# Nanobody designs against a DUF448 domain-containing protein

The target was a DUF448 domain-containing protein from Chloroflexota.

Target sequence: MSTKEHVPERTCIACRQIKPKWELVRLVHTPKGDIEIDQRGKKPGRGAYLCKTRGCWELALARDRKNRLAHALRTEITPENRVTLAEYSKTLPSTAMAA

Starting nanobody, numbered sequentially along the chain: DVQLVESGGGLVQPGGSLRLSCAASGDTVSNYDMGWYRQAPGKQRELVATILTVGRPFYADSVKGRFTISRDNAKNTVYLQMNSLRPEDTAVYYCNAFSDSINEPAKDYWGQGTLVTVSS

Structure prediction before any mutation:
């Protein structure tokens, strides 16, 4: 019975904190092979969520053999795609917890 | 299975320092993203610092410049050096060993925690 009644929540794959969905950015692996930002939550495919903070994106995009974003989306992140996502992350604040 | 034991917590005045230790057994710490999380009463657990398998550290913005994570593979131990402590750093600190890759099941091991209290 009891879902959380007001706000759908998701877990950030970087910091693993549970947050309201609107505090997170959804990323999807599209059939075209790229990881894209899904601003409206409508793109088909496997999704992953990141906080709207630069730090969480830096951690998620860090190249490592155990990459969390690559695992969540079941794809490798190409160098070109990483640059695109990193540029997006620079538009985000360094701290998400200021409301 | 990995077992993690934290130590080094205690009571300290604002501005003070503590060093937390996380001794691991059952596997090598370099096989995991090793991390420190903390949980204050009434709050959810939050990431403080992590050190990736390749040795690259990451920090929460609230602790950057004050906390340093490090790893000693020979001792199979991870450390958190906490300087310039503030009352808002008061929490139970947990060590975490995390492995999450395409080619293997996710592994997520936690210690029992060590309490840090920052109060005058």
């Amino acid at each position: 019975m009891s879902t959380k009644e007001h706000v759908p929540e998701r877990t950030c794959i970087a910091c693993r904190q549970i947050k309201p969905k609107w505090e997170l950015v959804r990323l999807v692996h599209t059939p075209k092979g790229d990881i894209e930002i899904d601003q409206r939550g409508k793109k088909p495919g496997r999704g992953a969520y990141l906080c709207k903070t630069r730090g969480c994106w830096e951690l998620a995009l860090a190249r490592d053999r155990k990459n969390r974003l690559a695992h969540a989306l079941r794809t490798e992140i190409t160098p070109e795609n990483r640059v695109t996502l990193a540029e997006y992350s620079k538009t985000l604040p360094s701290t998400a917890m200021a409301a | 299975d990995v077992q993690l034991v934290e130590s080094g917590g205690g009571l300290v005045q604002p501005g003070g320092s503590l060093r937390l230790s996380c001794a691991a057994s059952g596997d090598t710490v370099s096989n995991y993203d090793m991390g420190w999380y903390r949980q204050a009463p009434g709050k959810q657990r939050e990431l403080v610092a992590t050190i990736l398998t390749v040795g690259r550290p990451f920090y929460a913005d609230s602790v950057k410049g004050r906390f340093t994570i490090s790893r000693d593979n020979a001792k199979n131990t991870v450390y958190l050096q906490m300087n310039s402590l503030r009352p808002e750093d008061t929490a139970v600190y947990y060590c975490n060993a995390f492995s999450d890759s395409i080619n293997e099941p996710a592994k997520d091991y936690w210690g029992q925690g060590t309490l840090v209290t920052v109060s005058s």

Every structure and every effect on binding described here was computed, and none was measured.

## Leucine in place of Ile102

Leucine in place of the binder's Ile102, in CDR3, seemed to do little for predicted binding. Isoleucine had rested against the target's Ala70, whereas leucine lay against its Arg74, Thr75 and Glu76 in a shifted pose. The target's Asp64 lost a hydrogen bond from binder Thr53 but also escaped the nearby negative charge of binder Asp33. These changes may have offset each other, and the starting design remained the baseline.

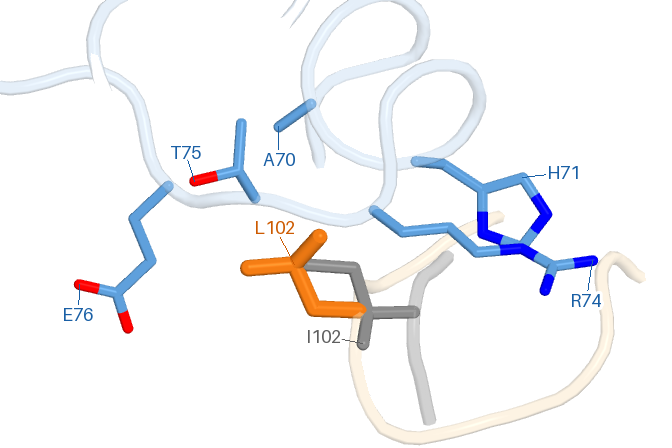
Leucine (orange) in place of Ile102 (gray), with target Ala70, His71, Arg74, Thr75 and Glu76 in blue. Dashes in these pictures mark polar contacts in a single prediction; the discussion ignores those that don't recur across predictions.

## Isoleucine in place of Ser101

With isoleucine in place of Ser101 in CDR3, computed binding came out about level with the baseline. Serine had hydrogen-bonded through its backbone to the target's His71, while isoleucine only grazed that residue and Lys66. The pose moved, bringing binder Asp33 and Leu52 to target Arg63 but breaking hydrogen bonds to target Asp64 and Lys66. This looked like an even trade, and the edit was not kept.

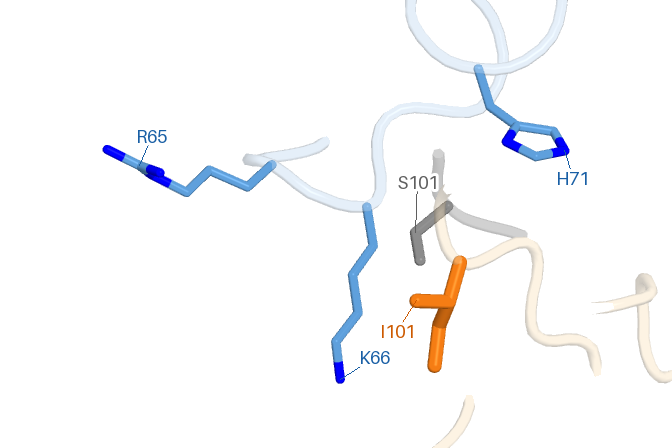
Isoleucine in place of Ser101, with target Arg65, Lys66 and His71.

## Arginine in place of Phe58

In the modelled complex, the design with arginine in place of CDR2's Phe58 bound far less favorably than the baseline. The ring had covered the target's Glu58, Leu59 and Ala62, and the variant had no reliable pose. Although arginine could in principle pair with the glutamate, it was probably a poor replacement for a flat, nonpolar surface against the leucine and alanine.

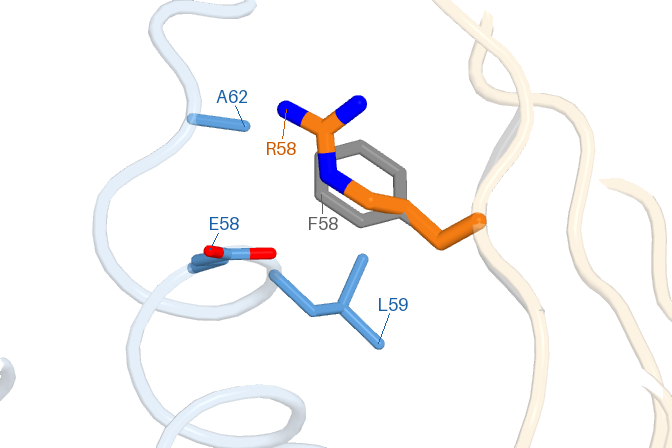
Arginine in place of Phe58, laid onto the baseline pose beside target Glu58, Leu59 and Ala62.

## Glycine in place of Phe58

Glycine in place of the binder's Phe58: a probable large impairment of predicted binding. No side chain remained to cover the target's Glu58, Leu59 and Ala62, and the complex could not be modelled with confidence. Together with the arginine result, this suggested that the ring's packing mattered, though glycine may also have loosened the backbone.

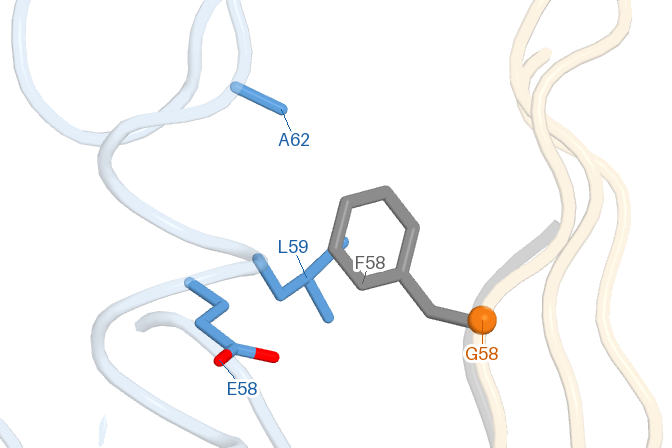
Glycine in place of Phe58, laid onto the baseline pose beside target Glu58, Leu59 and Ala62.

## Arginine in place of Asn96

As I read the prediction, arginine in place of Asn96 in CDR3 was a large loss for binding. Asparagine had hydrogen-bonded to the target's Arg16, as had binder Tyr37. The variant's placement was uncertain, but a long, positive side chain beside Arg16 would plausibly both crowd and repel it.

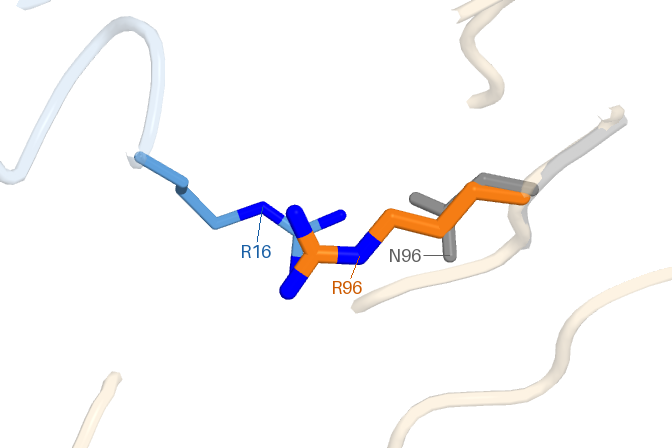
Arginine in place of Asn96, overlaid on the baseline pose with target Arg16.

## Valine in place of Asn96

Valine in place of the binder's Asn96 seemed to hurt predicted binding badly, and no dependable pose emerged. Valine is uncharged and close to asparagine in size, but its side chain cannot accept a hydrogen bond from the target's Arg16. Avoiding positive charge was therefore apparently not enough, and the polar contact itself probably counted.

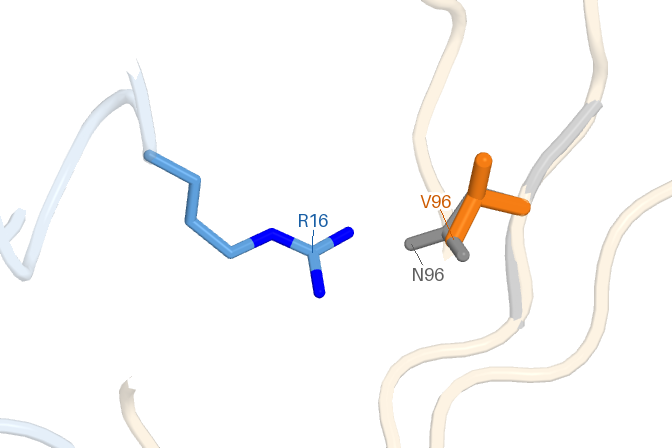
Valine in place of Asn96, overlaid on the baseline pose with target Arg16.

## Glutamate in place of Asp108

Binding was computed for glutamate in place of CDR3's Asp108, and the result was a loss relative to the baseline. Aspartate had formed a salt bridge with the target's Arg16, while the new contacts could not be assigned reliably. Since glutamate keeps the charge and adds a methylene, the bridge may have depended on just where the carboxylate sat.

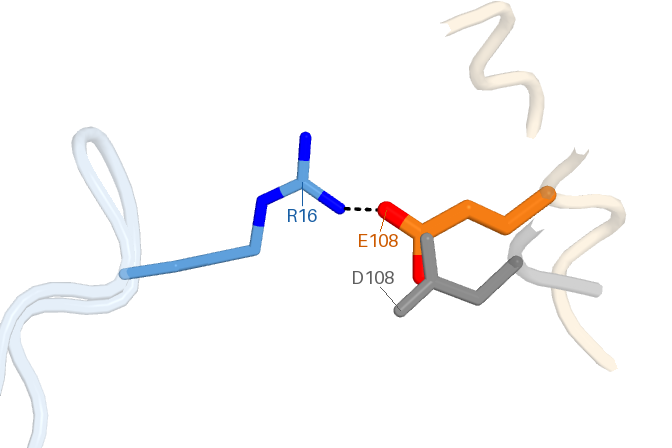
Glutamate in place of Asp108, with target Arg16.

## Leucine in place of Asn96

Modelled with the target, the design with leucine in place of the binder's Asn96 bound less favorably than the baseline. It too lacked a trustworthy pose, and the contacts did not explain why it suffered less than the valine or arginine designs. All three removed the amide that had bonded to target Arg16, the likeliest shared cause.

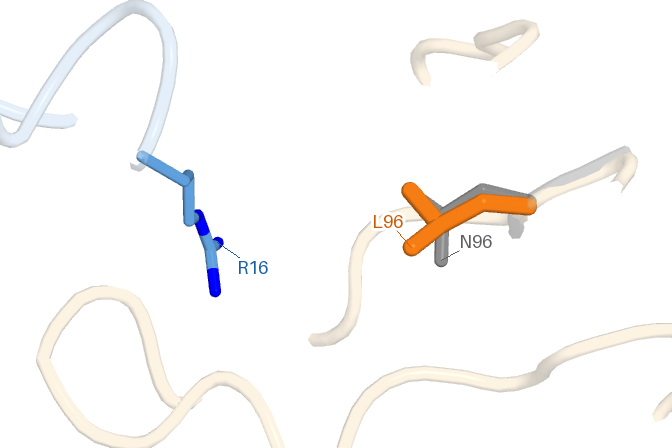
Leucine in place of Asn96, with target Arg16.

## Leucine in place of Phe98

Leucine in place of Phe98 in CDR3: a probable improvement in computed binding. Phenylalanine had lain against the target's Arg16 and Arg68, and leucine kept the Arg68 contact. Binder Asp100 gained a salt bridge to Arg68, and binder Asp33 no longer sat close to target Asp64, although the hydrogen bonds from binder Thr53 to Asp64 and binder Ser99 to target Lys66 disappeared. The smaller nonpolar side chain may have let the loop settle better around Arg68. This design became the baseline.

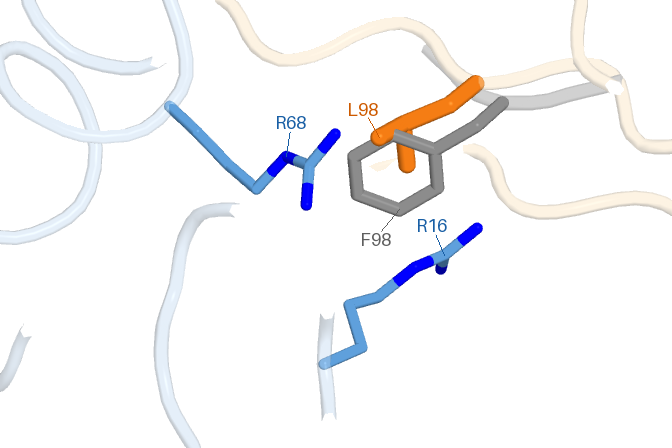
Leucine in place of Phe98, with target Arg16 and Arg68.

## Histidine in place of Leu52

To my eye, histidine in place of Leu52 in CDR2 was a heavy loss for predicted binding. In the new baseline, leucine had leaned on the target's Ala62, whereas the variant could not be placed with confidence. A rigid, polar ring probably suited the alanine's methyl group less well than an aliphatic chain did.

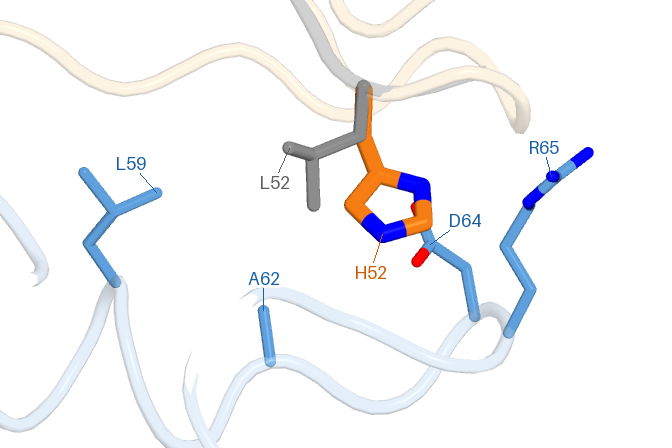
Histidine in place of Leu52, set on the baseline pose with target Leu59, Ala62, Asp64 and Arg65.

## Glutamine in place of Leu98

Glutamine in place of the binder's Leu98 appeared to weaken modelled binding sharply. Leucine had pressed against the target's Arg68, and glutamine gave no convincing pose. The two are of broadly similar size, so the position seemed to need nonpolar packing even though its partner was charged.

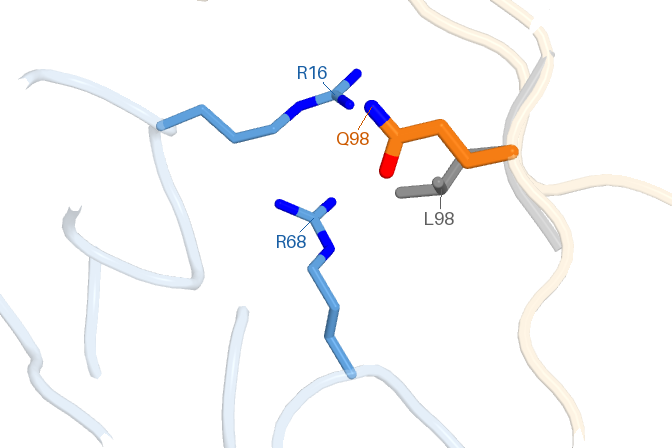
Glutamine in place of Leu98, set on the baseline pose with target Arg16 and Arg68.

## Alanine in place of Leu52

For alanine in place of the binder's Leu52, predicted binding fell far below the baseline, and the pose was uncertain. Alanine is nonpolar but was probably too short to reproduce leucine's contact with target Ala62. Read alongside histidine, it suggested that this site needed both reach and hydrophobic character.

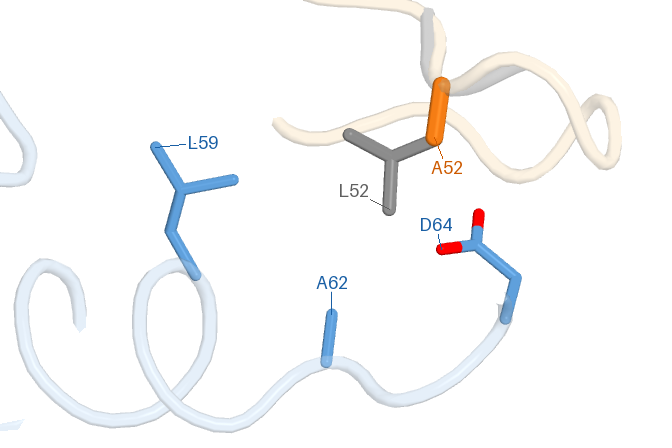
Alanine in place of Leu52, set on the baseline pose with target Leu59, Ala62 and Asp64.

## Valine in place of Asp100

In the computed complex, valine in place of CDR3's Asp100 made binding much less favorable than in the baseline. Aspartate had touched the target's Arg68 and His71 and formed a salt bridge with the arginine. No reliable pose was found with valine, which presumably offered too little to these polar neighbors.

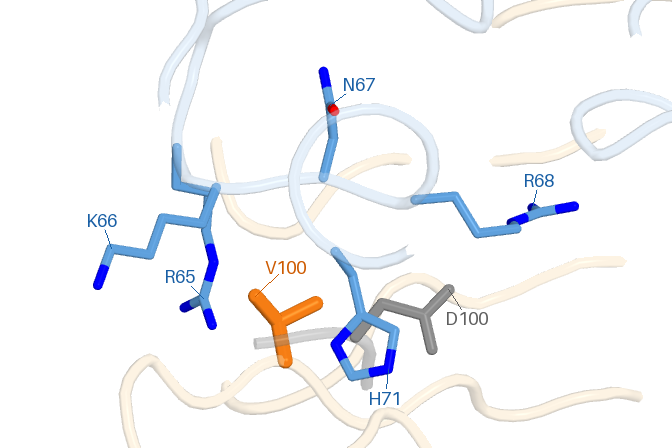
Valine in place of Asp100, laid onto the baseline pose with target Arg65, Lys66, Asn67, Arg68 and His71.

## Tyrosine in place of Arg56

Tyrosine in place of Arg56 in CDR2: a probable severe impairment, according to the prediction. Arginine had only brushed the target's Ala62, and the variant's placement was unclear. So slight a contact did not explain so large a drop.

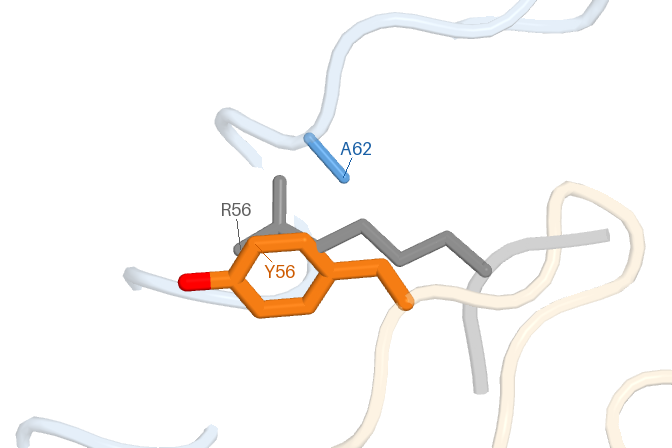
Tyrosine in place of Arg56, with target Ala62.

## Methionine in place of Thr50

As I saw it, methionine in place of Thr50 in CDR2 was a major loss for computed binding. Both side chains met the target's Leu59, but the pose shifted, and binder Phe58 left target Ala62 and picked up Gly55. The longer methionine may have been too bulky for the space, pushing the neighboring ring out of position.

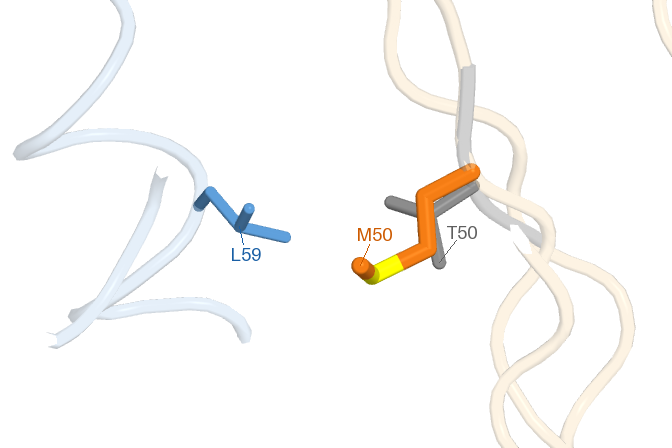
Methionine in place of Thr50, with target Leu59.

## Lysine in place of Arg56

Lysine in place of the binder's Arg56 seemed to hurt predicted binding. A glancing contact with target Ala62 gave way to an equally faint one with target Ala99. The loss was smaller than with tyrosine, so positive charge may have helped, but the contacts left the preference for arginine unexplained.

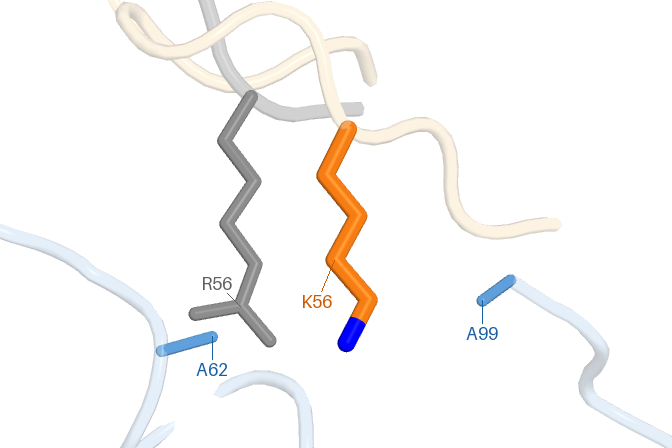
Lysine in place of Arg56, with target Ala62 and Ala99.

## Valine in place of Leu98

Binding was modelled for valine in place of the binder's Leu98, and it fell well short of the baseline, with no well-defined pose. Valine is shorter and branches nearer the backbone, so it may not have reached target Arg68 as leucine had. The earlier gain from replacing phenylalanine was evidently not a simple preference for smaller residues.

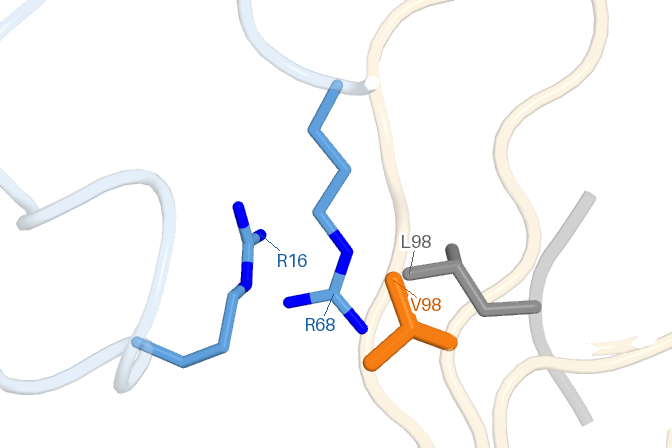
Valine in place of Leu98, with target Arg16 and Arg68.

## Tryptophan in place of Thr53

In the model, the design with tryptophan in place of CDR2's Thr53 bound far less favorably than the baseline. Threonine had sat against the target's Arg65, and in the starting design it had hydrogen-bonded to Asp64. The variant had no dependable pose, possibly because the large indole could not fit beside this charged loop.

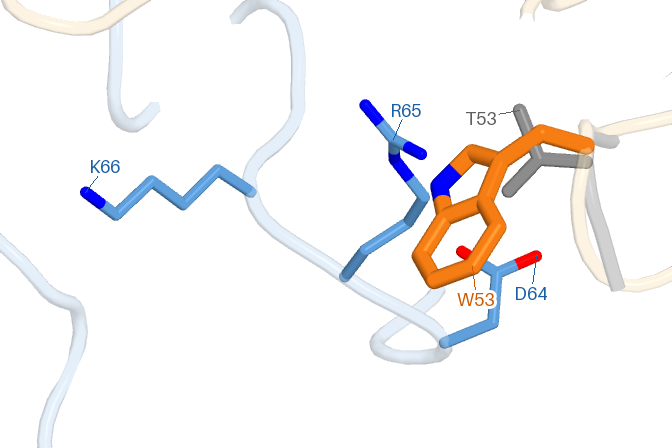
Tryptophan in place of Thr53, overlaid on the baseline pose with target Asp64, Arg65 and Lys66.

## Glutamate in place of Asp100

Glutamate in place of the binder's Asp100: a probable large improvement in predicted binding. Glutamate still lay against the target's Arg68 and His71, but exchanged the salt bridge to Arg68 for a hydrogen bond to His71. Binder Asp33 took up a salt bridge with Arg68, and binder Thr53 recovered its hydrogen bond to target Asp64, although Asp33 again came near that like charge. The extra methylene may have let the acid reach His71 while leaving Arg68 to another partner. The edit was kept.

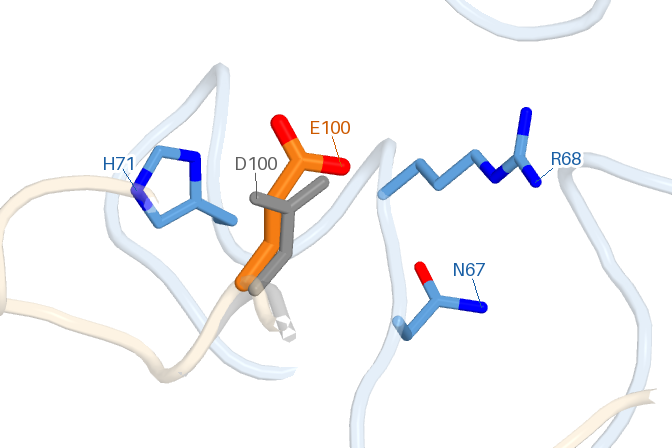
Glutamate in place of Asp100, with target Asn67, Arg68 and His71.

## Leucine in place of Phe98 with glutamate in place of Asp100

The best design overall carried these two CDR3 edits. It was predicted to bind far better than the starting nanobody, and its interface was modelled with confidence.

Final sequence: DVQLVESGGGLVQPGGSLRLSCAASGDTVSNYDMGWYRQAPGKQRELVATILTVGRPFYADSVKGRFTISRDNAKNTVYLQMNSLRPEDTAVYYCNALSESINEPAKDYWGQGTLVTVSS

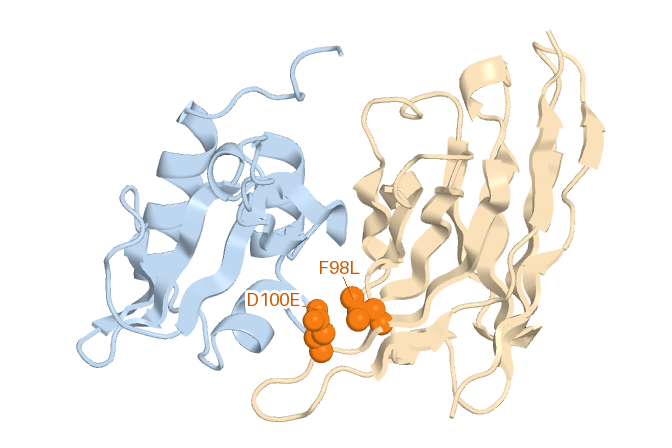
The whole final complex, with the target pale blue, the binder pale orange, and its Leu98 and Glu100 side chains as orange spheres.

The predictions favored a closely fitted polar setting for the target's Arg16, with hydrogen bonds from binder Tyr37 and Asn96 and a salt bridge from Asp108. Nonpolar or positive residues at 96 and a longer acid at 108 all fared worse. At binder position 98 they favored leucine, which met both Arg16 and Arg68 in the final complex, over aromatic, shorter or polar alternatives. At 100 they favored the longer acid, glutamate, reaching target His71, and strongly disfavored valine.

In CDR2, the predictions favored Phe58 and a compact Thr50 against the target's Leu59, with Leu52 and Thr53 beside the loop from Ala62 to Arg65. Removing the ring at 58, adding bulk at 50 or 53, and making 52 short or polar were the edits to avoid. Binder Arg56 was also best retained, despite its faint contact. The binder's framework residues Gln44 and Leu47 made contacts along target Cys15 to Ile18 but, like Tyr37, were never varied. Binder positions 101 and 102 each tolerated the one aliphatic replacement tried, with no predicted gain.